The starting design is a nanobody that sits along a strand of its target, an ATP-binding protein from Streptomyces. All the structures and binding outcomes here come from computation, and none has been measured.

The target sequence: MDESSGDRGLGRPGAAPALETSLTLDGDGSRIAQARHLAAAFLTKVKAECGTPVAADTVQIVQLIVSELVTNARKYAPGPALLRLRTTGPVLRVELWDSNPVLPAAEAPDPSRIRRHGLEIVAALARAITVEQTSVGKRITADVTLATA

The starting nanobody: DVQLVESGGGLVQPGGSLRLSCAASGFTFSDRAMGWFRQAPGKEREFIGAINDDGKIIYYAVSEKGRFTISRDNSKNTLYLQMNSLRPEDTAVYYCAAWSADGVRITEDGVAYWGQGTLVTVSS

Folding the sequences together gives this model.
């Protein structure tokens, strides 16, 4: 029994089955390697069970997105977090739930800084990012196109 | 001069939908984060959500989960708010907001320009 299930929109008749997986991110421990492995394994399962074609570099793109989201949560939202991957068709939805309800600010570029903010990196790789406040934190969602056909 | 002009407000029954538009002029629209606020009578102005300059990052307040969608069309200098499943408590004046070009805070204090507002009334 999938305790994370309950979205009626994902169970519509005739739709491809929803697949999902999740990883709990506890405290100060980093699970970036686990999150990257989870992403690769999930996309393999999507190819095998749903028949969705996954472009050759899409696995690497999803792994980068997952790495940046986990890094963002470690840096800006210490505390419990949940990483969830799910698919409803040709789109992969990567969700990160954290424990800090403060919305991230987009800061002006600083020429003295070497790296960009993690959400800007995710925005360059995903088709869209949504940040939604929750009662105890926020949910960051990145949508990645798996197949256009 | 800078103008933000909201339209699309009006009277709608509970459960209905409205699409608000905000036409912008007098500044480079594609360089600015844009957003929506609302103010019901006797209440403080409430943040609804915001969208970054290229439209790839969208922020939503907790109270509007799933019912409202923010989008923008930089070729038309227009910001949109699609409101679905409207409820009487959504009755308010809805304001378009633009943040400064160098501003990065998605807060009410960081808003550089406000529209005049459009009234949405949700009543049977």
């Amino acid at each position: 029994m999938d305790e994370s299930s309950g979205d009626r929109g994902l169970g519509r008749p005739g739709a491809a089955p929803a697949l999902e997986t999740s990883l709990t991110l506890d405290g100060d421990g980093s699970r970036i390697a686990q999150a990257r492995h989870l992403a690769a394994a999930f996309l393999t399962k999507v190819k095998a069970e749903c028949g969705t074609p996954v472009a050759a570099d899409t696995v690497q793109i999803v792994q980068l997105i997952v790495s940046e989201l986990v890094t963002n949560a470690r840096k800006y939202a210490p505390g419990p977090a949940l990483l969830r991957l799910r698919t409803t068709g040709p789109v992969l939805r990567v969700e990160l739930w954290d424990s800090n309800p403060v919305l991230p600010a987009a800061e002006a570029p600083d020429p003295s800084r070497i790296r960009r903010h993690g959400l800007e990196i995710v925005a360059a790789l995903a088709r869209a990012i949504t940040v939604e406040q929750t009662s105890v934190g926020k949910r960051i969602t990145a949508d990645v196109t798996l197949a256009t056909a | 001069d800078v103008q933000l002009v909201e339209s699309g407000g009006g009277l709608v029954q509970p459960g209905g939908s409205l699409r608000l538009s905000c036409a912008a002029s007098g500044f480079t629209f594609s360089d600015r984060a844009m957003g929506w606020f609302r103010q019901a009578p006797g209440k403080e102005r409430e943040f609804i959500g915001a969208i970054n300059d290229d439209g790839k990052i969208i922020y939503y307040a907790v109270s509007e989960k799933g019912r409202f969608t923010i989008s923008r069309d930089n070729s038309k200098n227009t910001l949109y708010l699609q409101m679905n499943s409207l409820r009487p408590e959504d009755t308010a004046v809805y304001y378009c907001a633009a943040w400064s070009a160098d501003g990065v805070r998605i807060t009410e204090d960081g808003v550089a320009y406000w529209g005049q507002g459009t009234l949405v009334t949700v009543s049977s």

Residues are numbered sequentially along each chain, not by an antibody scheme. The binder's K56 and I58, in CDR2, and Y60, in the framework, form backbone hydrogen bonds with the target strand at I129, V131 and Q133. Between them, the binder's I57 reaches the target's helix residues L119 and A123, while Y59 rests against a target loop at L103 and P104.

The framework adds side-chain contacts, with F47 on the target's L103, Y60 on its T130 and E132, and V62 on its Q133 and T134. In CDR3, V104 makes a backbone hydrogen bond with the target's A106.

Mutant V104E shows sharply diminished predicted binding. Valine's backbone bonds to the target's loop at A106, but with glutamate the nanobody has no reliable placement. Glutamate offers the same backbone groups, so the trouble presumably comes from its side chain, perhaps its negative charge.

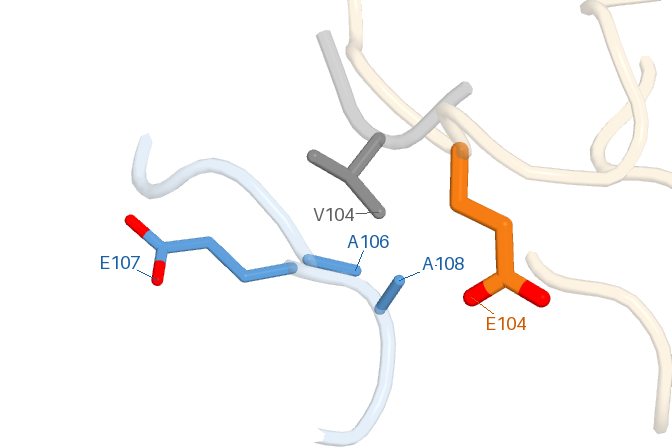
V104E laid onto the earlier pose, with the old side chain in gray, the new one in orange and target residues A106, E107 and A108 in blue. Only one of the repeated predictions is pictured each time, with dashes for its possible hydrogen bonds; the text follows the consensus of the predictions, so the two can differ.

If K56Y is introduced into the binder, binding is predicted to weaken greatly. Lysine lies against the target's A123 and pairs its backbone with I129, whereas the tyrosine mutant finds no clear position. A rigid ring may fit poorly where a flexible, charged chain sits beside the helix.

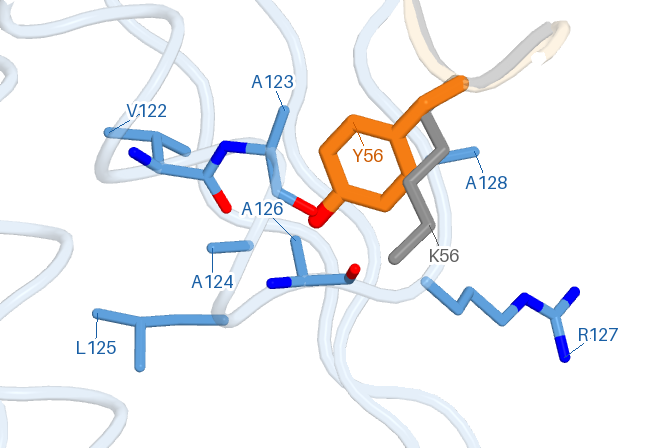
K56Y laid onto the earlier pose, with target residues V122 through A128.

In the V104P variant, the modelled bond with the target is about as strong as in the best design so far, still the starting one. Proline, which has no backbone NH, loses the hydrogen bond and only brushes the target's A105 and A106. That bond therefore looks dispensable, but the swap brings no gain and is not kept.

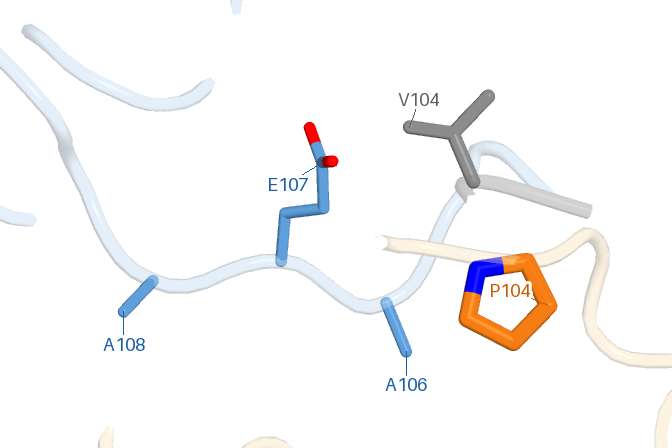
V104P with target residues A106, E107 and A108.

Mutant D102G leaves predicted binding roughly preserved. This CDR3 aspartate has no lasting contact, while glycine forms a backbone hydrogen bond with the target's A108, and the binder's Y60 picks up the target's R8. The added contacts bring no clear benefit, and aspartate stays.

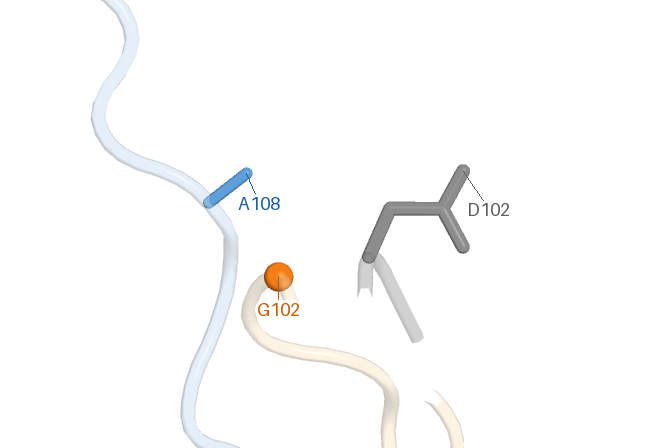
D102G with target residue A108.

If K56L is introduced, binding is expected to weaken severely. Leucine could in principle replace lysine's hydrocarbon contact with the target's A123, yet no dependable complex emerges. This suggests that lysine's reach or its charged tip matters.

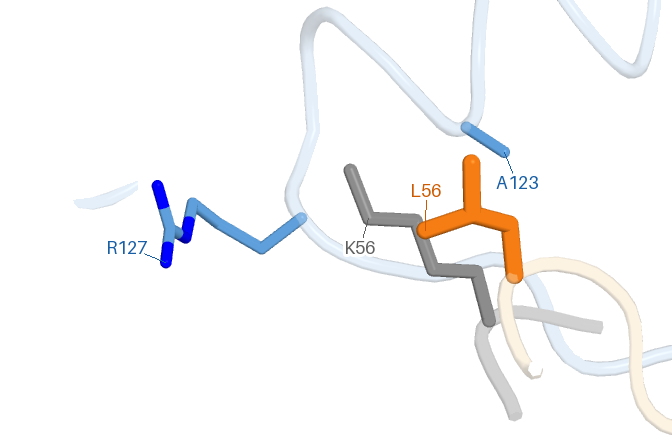
K56L with target residues A123 and R127.

In the variant carrying Y59V and R105I, the predicted bond is far weaker than in the best design so far. The binder's Y59 spans the target's L103, P104 and V131, while R105 in CDR3 just grazes the target's A105. The mutant has no settled position. Valine may be too short to bridge loop and strand, although either swap could be responsible.

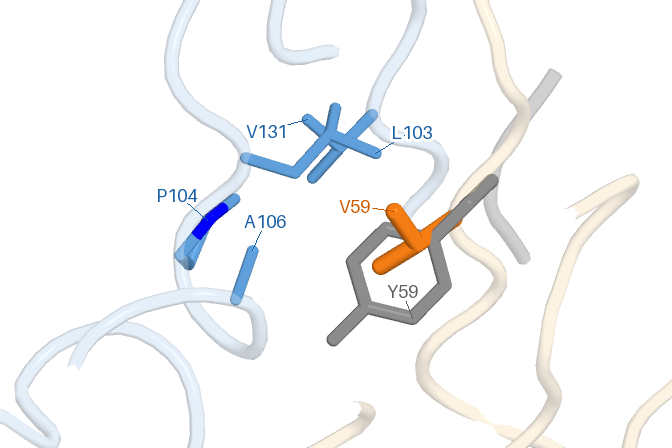
Y59V with target residues L103, P104, A106 and V131.

The mutant with I57T and D102E shows diminished predicted binding. Isoleucine nestles among the target's L119, A123 and I129, whereas the binder's D102 holds no steady contact. After the swaps, the placement is uncertain. A small polar threonine on that hydrophobic patch is a plausible cause, though the pair alone cannot show it.

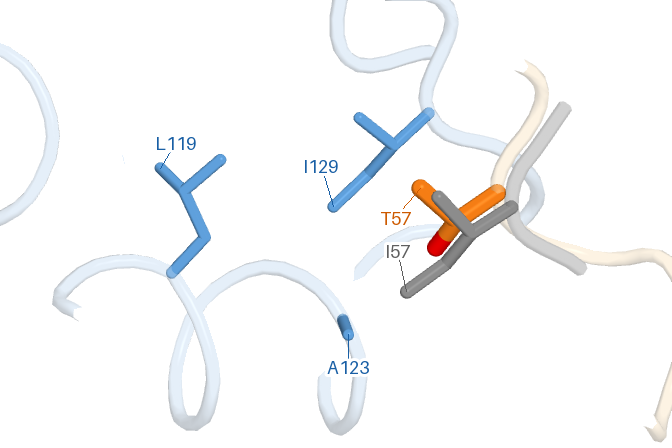
I57T with target residues L119, A123 and I129.

If V104N is introduced, computed binding stays about the same. Asparagine gives up the backbone bond to the target's A106 and only skims A106 and E107. The nanobody shifts, bringing its Y60 against the target's R8 and the backbone of its F68 into a hydrogen bond with that residue. These contacts may offset the loss, but the swap is not carried forward.

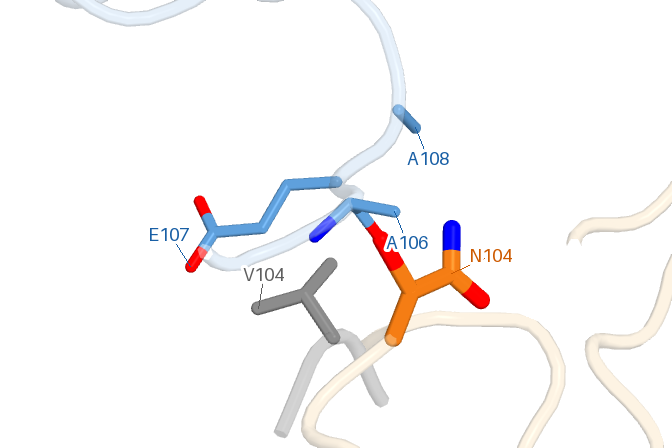
V104N with target residues A106, E107 and A108.

In the variant with K56I and I57L, the modelled bond is much weaker than in the best design so far. The original pair lies against the target's helix and its strand at I129, and the new pair yields no convincing arrangement. Losing lysine could be enough to explain this, so the effect of leucine at 57 remains unknown.

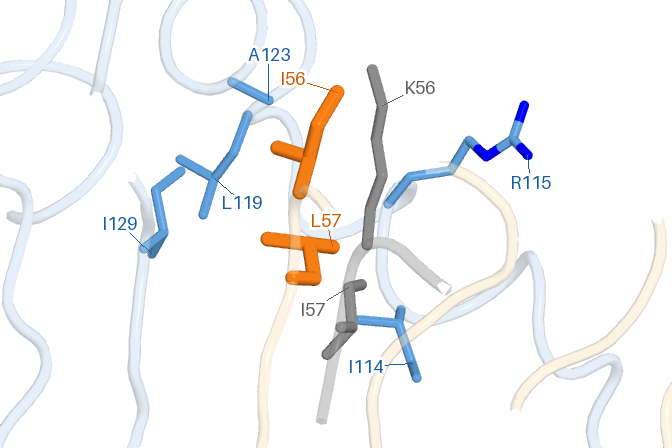
K56I and I57L with target residues including L119, A123 and I129.

Mutant K56V has greatly diminished predicted binding. Lysine's contacts with the target's A123 and I129 give way to an ill-defined complex. Valine generally suits strands, but like tyrosine and leucine it lacks a long, flexible chain ending in a positive charge, which may be what this site needs.

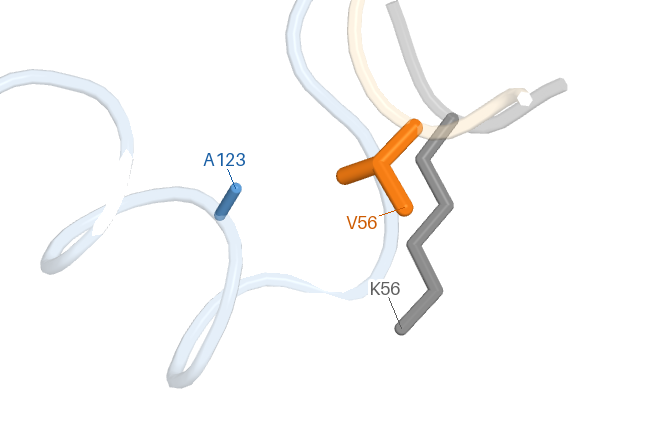
K56V with target residue A123.

If I57T is introduced on its own, binding is predicted to weaken sharply. Isoleucine's fit against the target's L119, A123 and I129 is replaced by no reliable placement, and this time threonine alone is responsible. It branches like isoleucine but is smaller and carries a hydroxyl, so the patch probably needs more nonpolar surface.

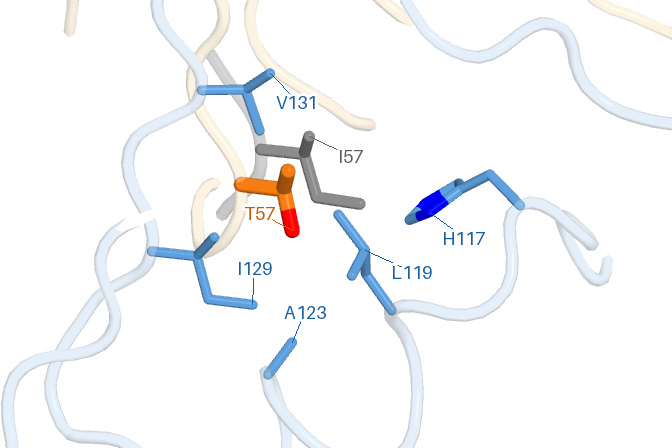
I57T with target residues H117, L119, A123, I129 and V131.

In the variant combining I58M, Y59N and V104M, the computed bond is far weaker than in the best design so far. The original residues supply strand pairing, a ring against the target's L103, P104 and V131, and a backbone bond to its A106. None of the replacements can be placed with confidence. Losing the ring is a reasonable suspect, but the effects cannot be separated.

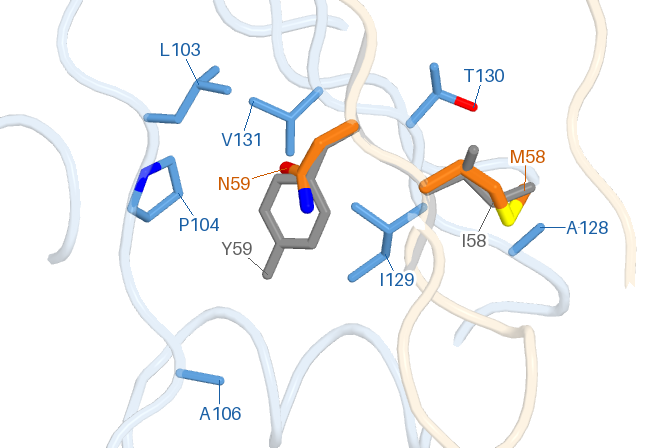
Y59N and I58M laid onto the earlier pose, with target residues including L103, P104, I129 and V131.

The mutant with Y59F and R105I shows steeply diminished predicted binding. Phenylalanine retains the ring that meets the target's L103, P104 and V131, yet the nanobody has no clear seat. The tyrosine hydroxyl may matter. However, R105I also accompanies Y59V, and it could be harmful despite arginine's faint contact with the target's A105.

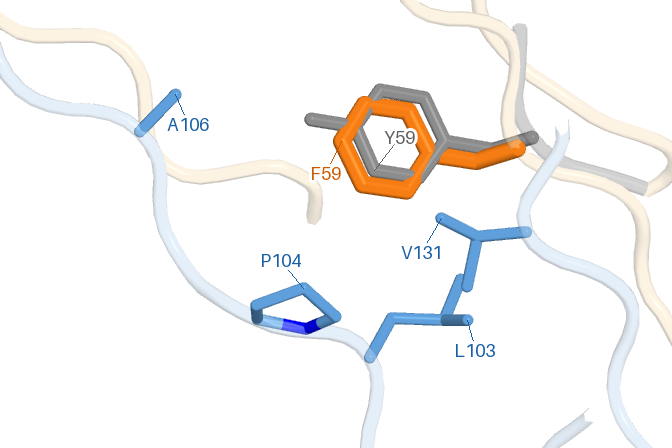
Y59F with target residues L103, P104, A106 and V131.

If I57L, I58L and Y59W are introduced together, binding is expected to weaken. The original stretch touches the target's helix, strand and loop, while the mutant's position is unresolved. Each swap keeps its hydrophobic or aromatic character, which suggests that shape also counts somewhere in this stretch.

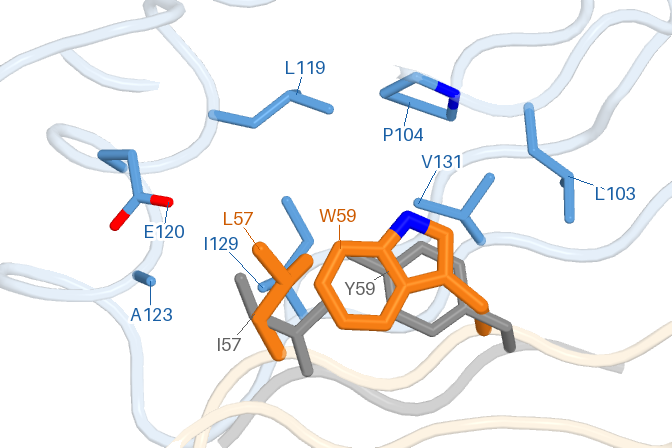
I57L and Y59W with target residues including L103, P104, L119 and I129.

In the variant with I57Y, I58L and Y59H, the predicted bond is much weaker than in the best design so far. The same contacts with helix, strand and loop give way to no trustworthy arrangement. Tyrosine might crowd the target's L119 and A123, and histidine might cover its L103 less well, but neither effect is isolated.

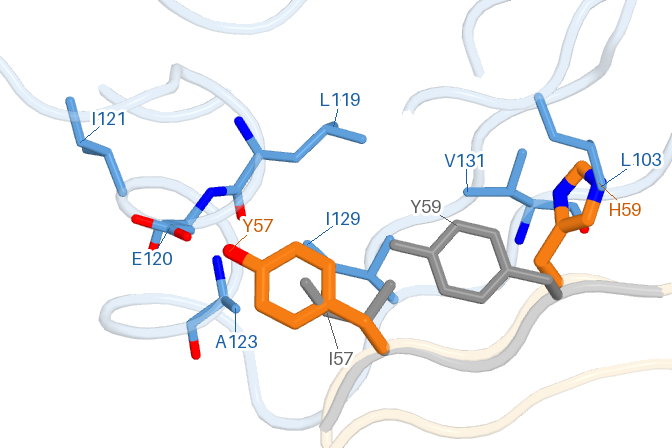
I57Y and Y59H laid onto the earlier pose, with target residues including L103, L119, A123 and V131.

Mutant I58Y shows enhanced predicted binding and becomes the best design so far. Tyrosine keeps the backbone bonds to the target's I129 and V131 and adds a contact with T130. Side chains alternate faces along a strand, so position 58 points away from 57 and 59 and may have more room. The binder's V104 loses its bond to the target's A106, again suggesting that this bond is optional.

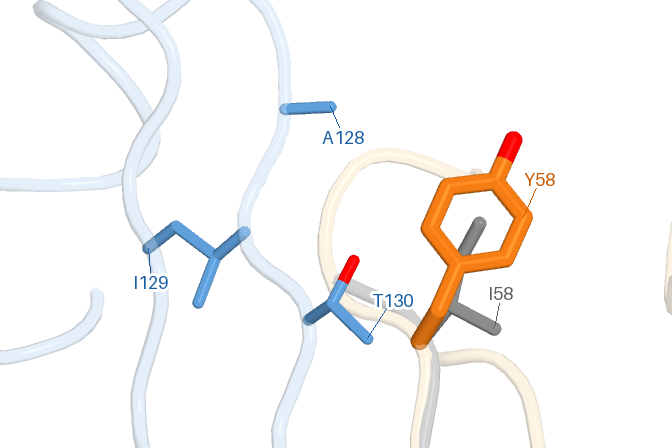
I58Y with target residues A128, I129 and T130.

If Y58T and R105E are introduced into that design, predicted binding improves, and both swaps are carried forward. Threonine gives up the ring's contact with the target's T130 but keeps the strand pairing, and its hydroxyl bonds to the backbone of I129. The binder's R105 only skims the target's V102, L103 and A105, and glutamate makes no lasting contact. The gain could reflect the new hydrogen bond, threonine's preference for strands or the charge reversal.

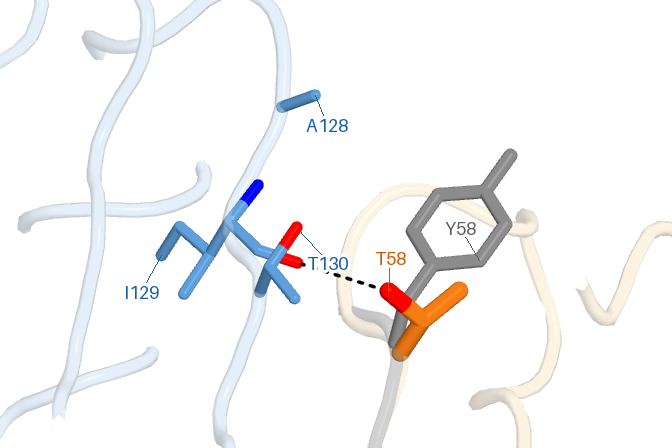
Y58T with target residues A128, I129 and T130.

In the variant adding W99L, G103A and V104R, the modelled bond is stronger than in the best design so far, and all three CDR3 swaps are kept. Position 99 has no steady target contact before or after, and position 103 trades a light touch on the target's E107 for one on A105. Where valine only grazes the target's loop, R104 forms a backbone hydrogen bond with A105, despite lying near the target's similarly charged R116.

The binder's unchanged I106 also gains a backbone bond with the target's L103 and settles against A105. CDR3 seems to align better with the loop, although no single swap can take the credit.

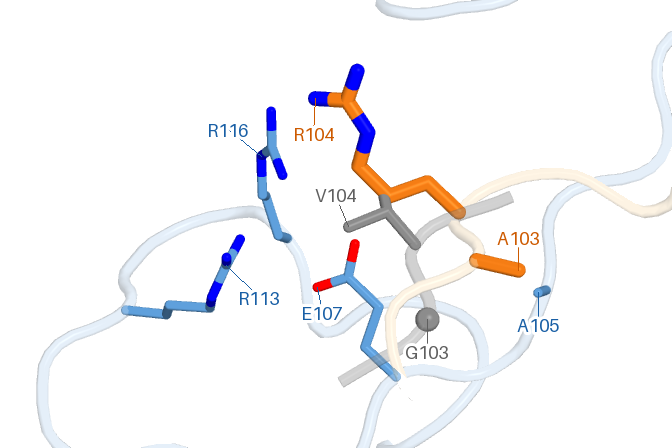
V104R and G103A with target residues A105, E107, R113 and R116.

That mutant is the best design overall, with predicted binding far better than at the start. It carries I58T, W99L, G103A, V104R and R105E.

Its sequence: DVQLVESGGGLVQPGGSLRLSCAASGFTFSDRAMGWFRQAPGKEREFIGAINDDGKITYYAVSEKGRFTISRDNSKNTLYLQMNSLRPEDTAVYYCAALSADAREITEDGVAYWGQGTLVTVSS

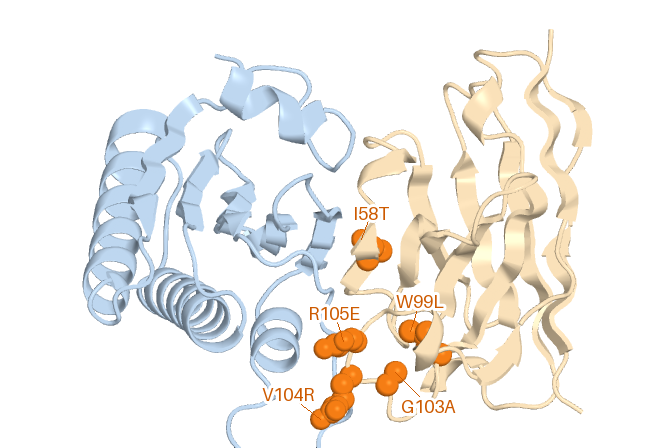
The whole final complex, with the target in pale blue, the binder in pale orange and the side chains that differ from the start as orange spheres.

For this target, the predictions favor a binder whose residues 56, 58 and 60 pair their backbones with the target's I129, V131 and Q133. Lysine is preferred at 56, perhaps because its tip can hydrogen-bond to the target's backbone at A123 and A126, as it does in the final complex. Isoleucine suits the hydrophobic patch at 57. Position 58 is more accommodating, with both tyrosine and threonine appearing in improved designs.

Tyrosine looks safest at 59, although it is never swapped alone. In the final complex it covers the target's L103, P104 and V131, and its hydroxyl bonds to the backbone of P104 and A106. The binder's F47, Y60 and V62 provide aromatic and nonpolar contacts in both the starting and final designs, with alternatives untested.

The predictions also favor a CDR3 that follows the target's loop, with the binder's R104 and I106 making backbone bonds to the target's A105 and L103, and E105 resting on its V102. They argue against glutamate at 104, threonine at 57, an aliphatic or aromatic replacement for lysine at 56, and wholesale changes across 57 to 59.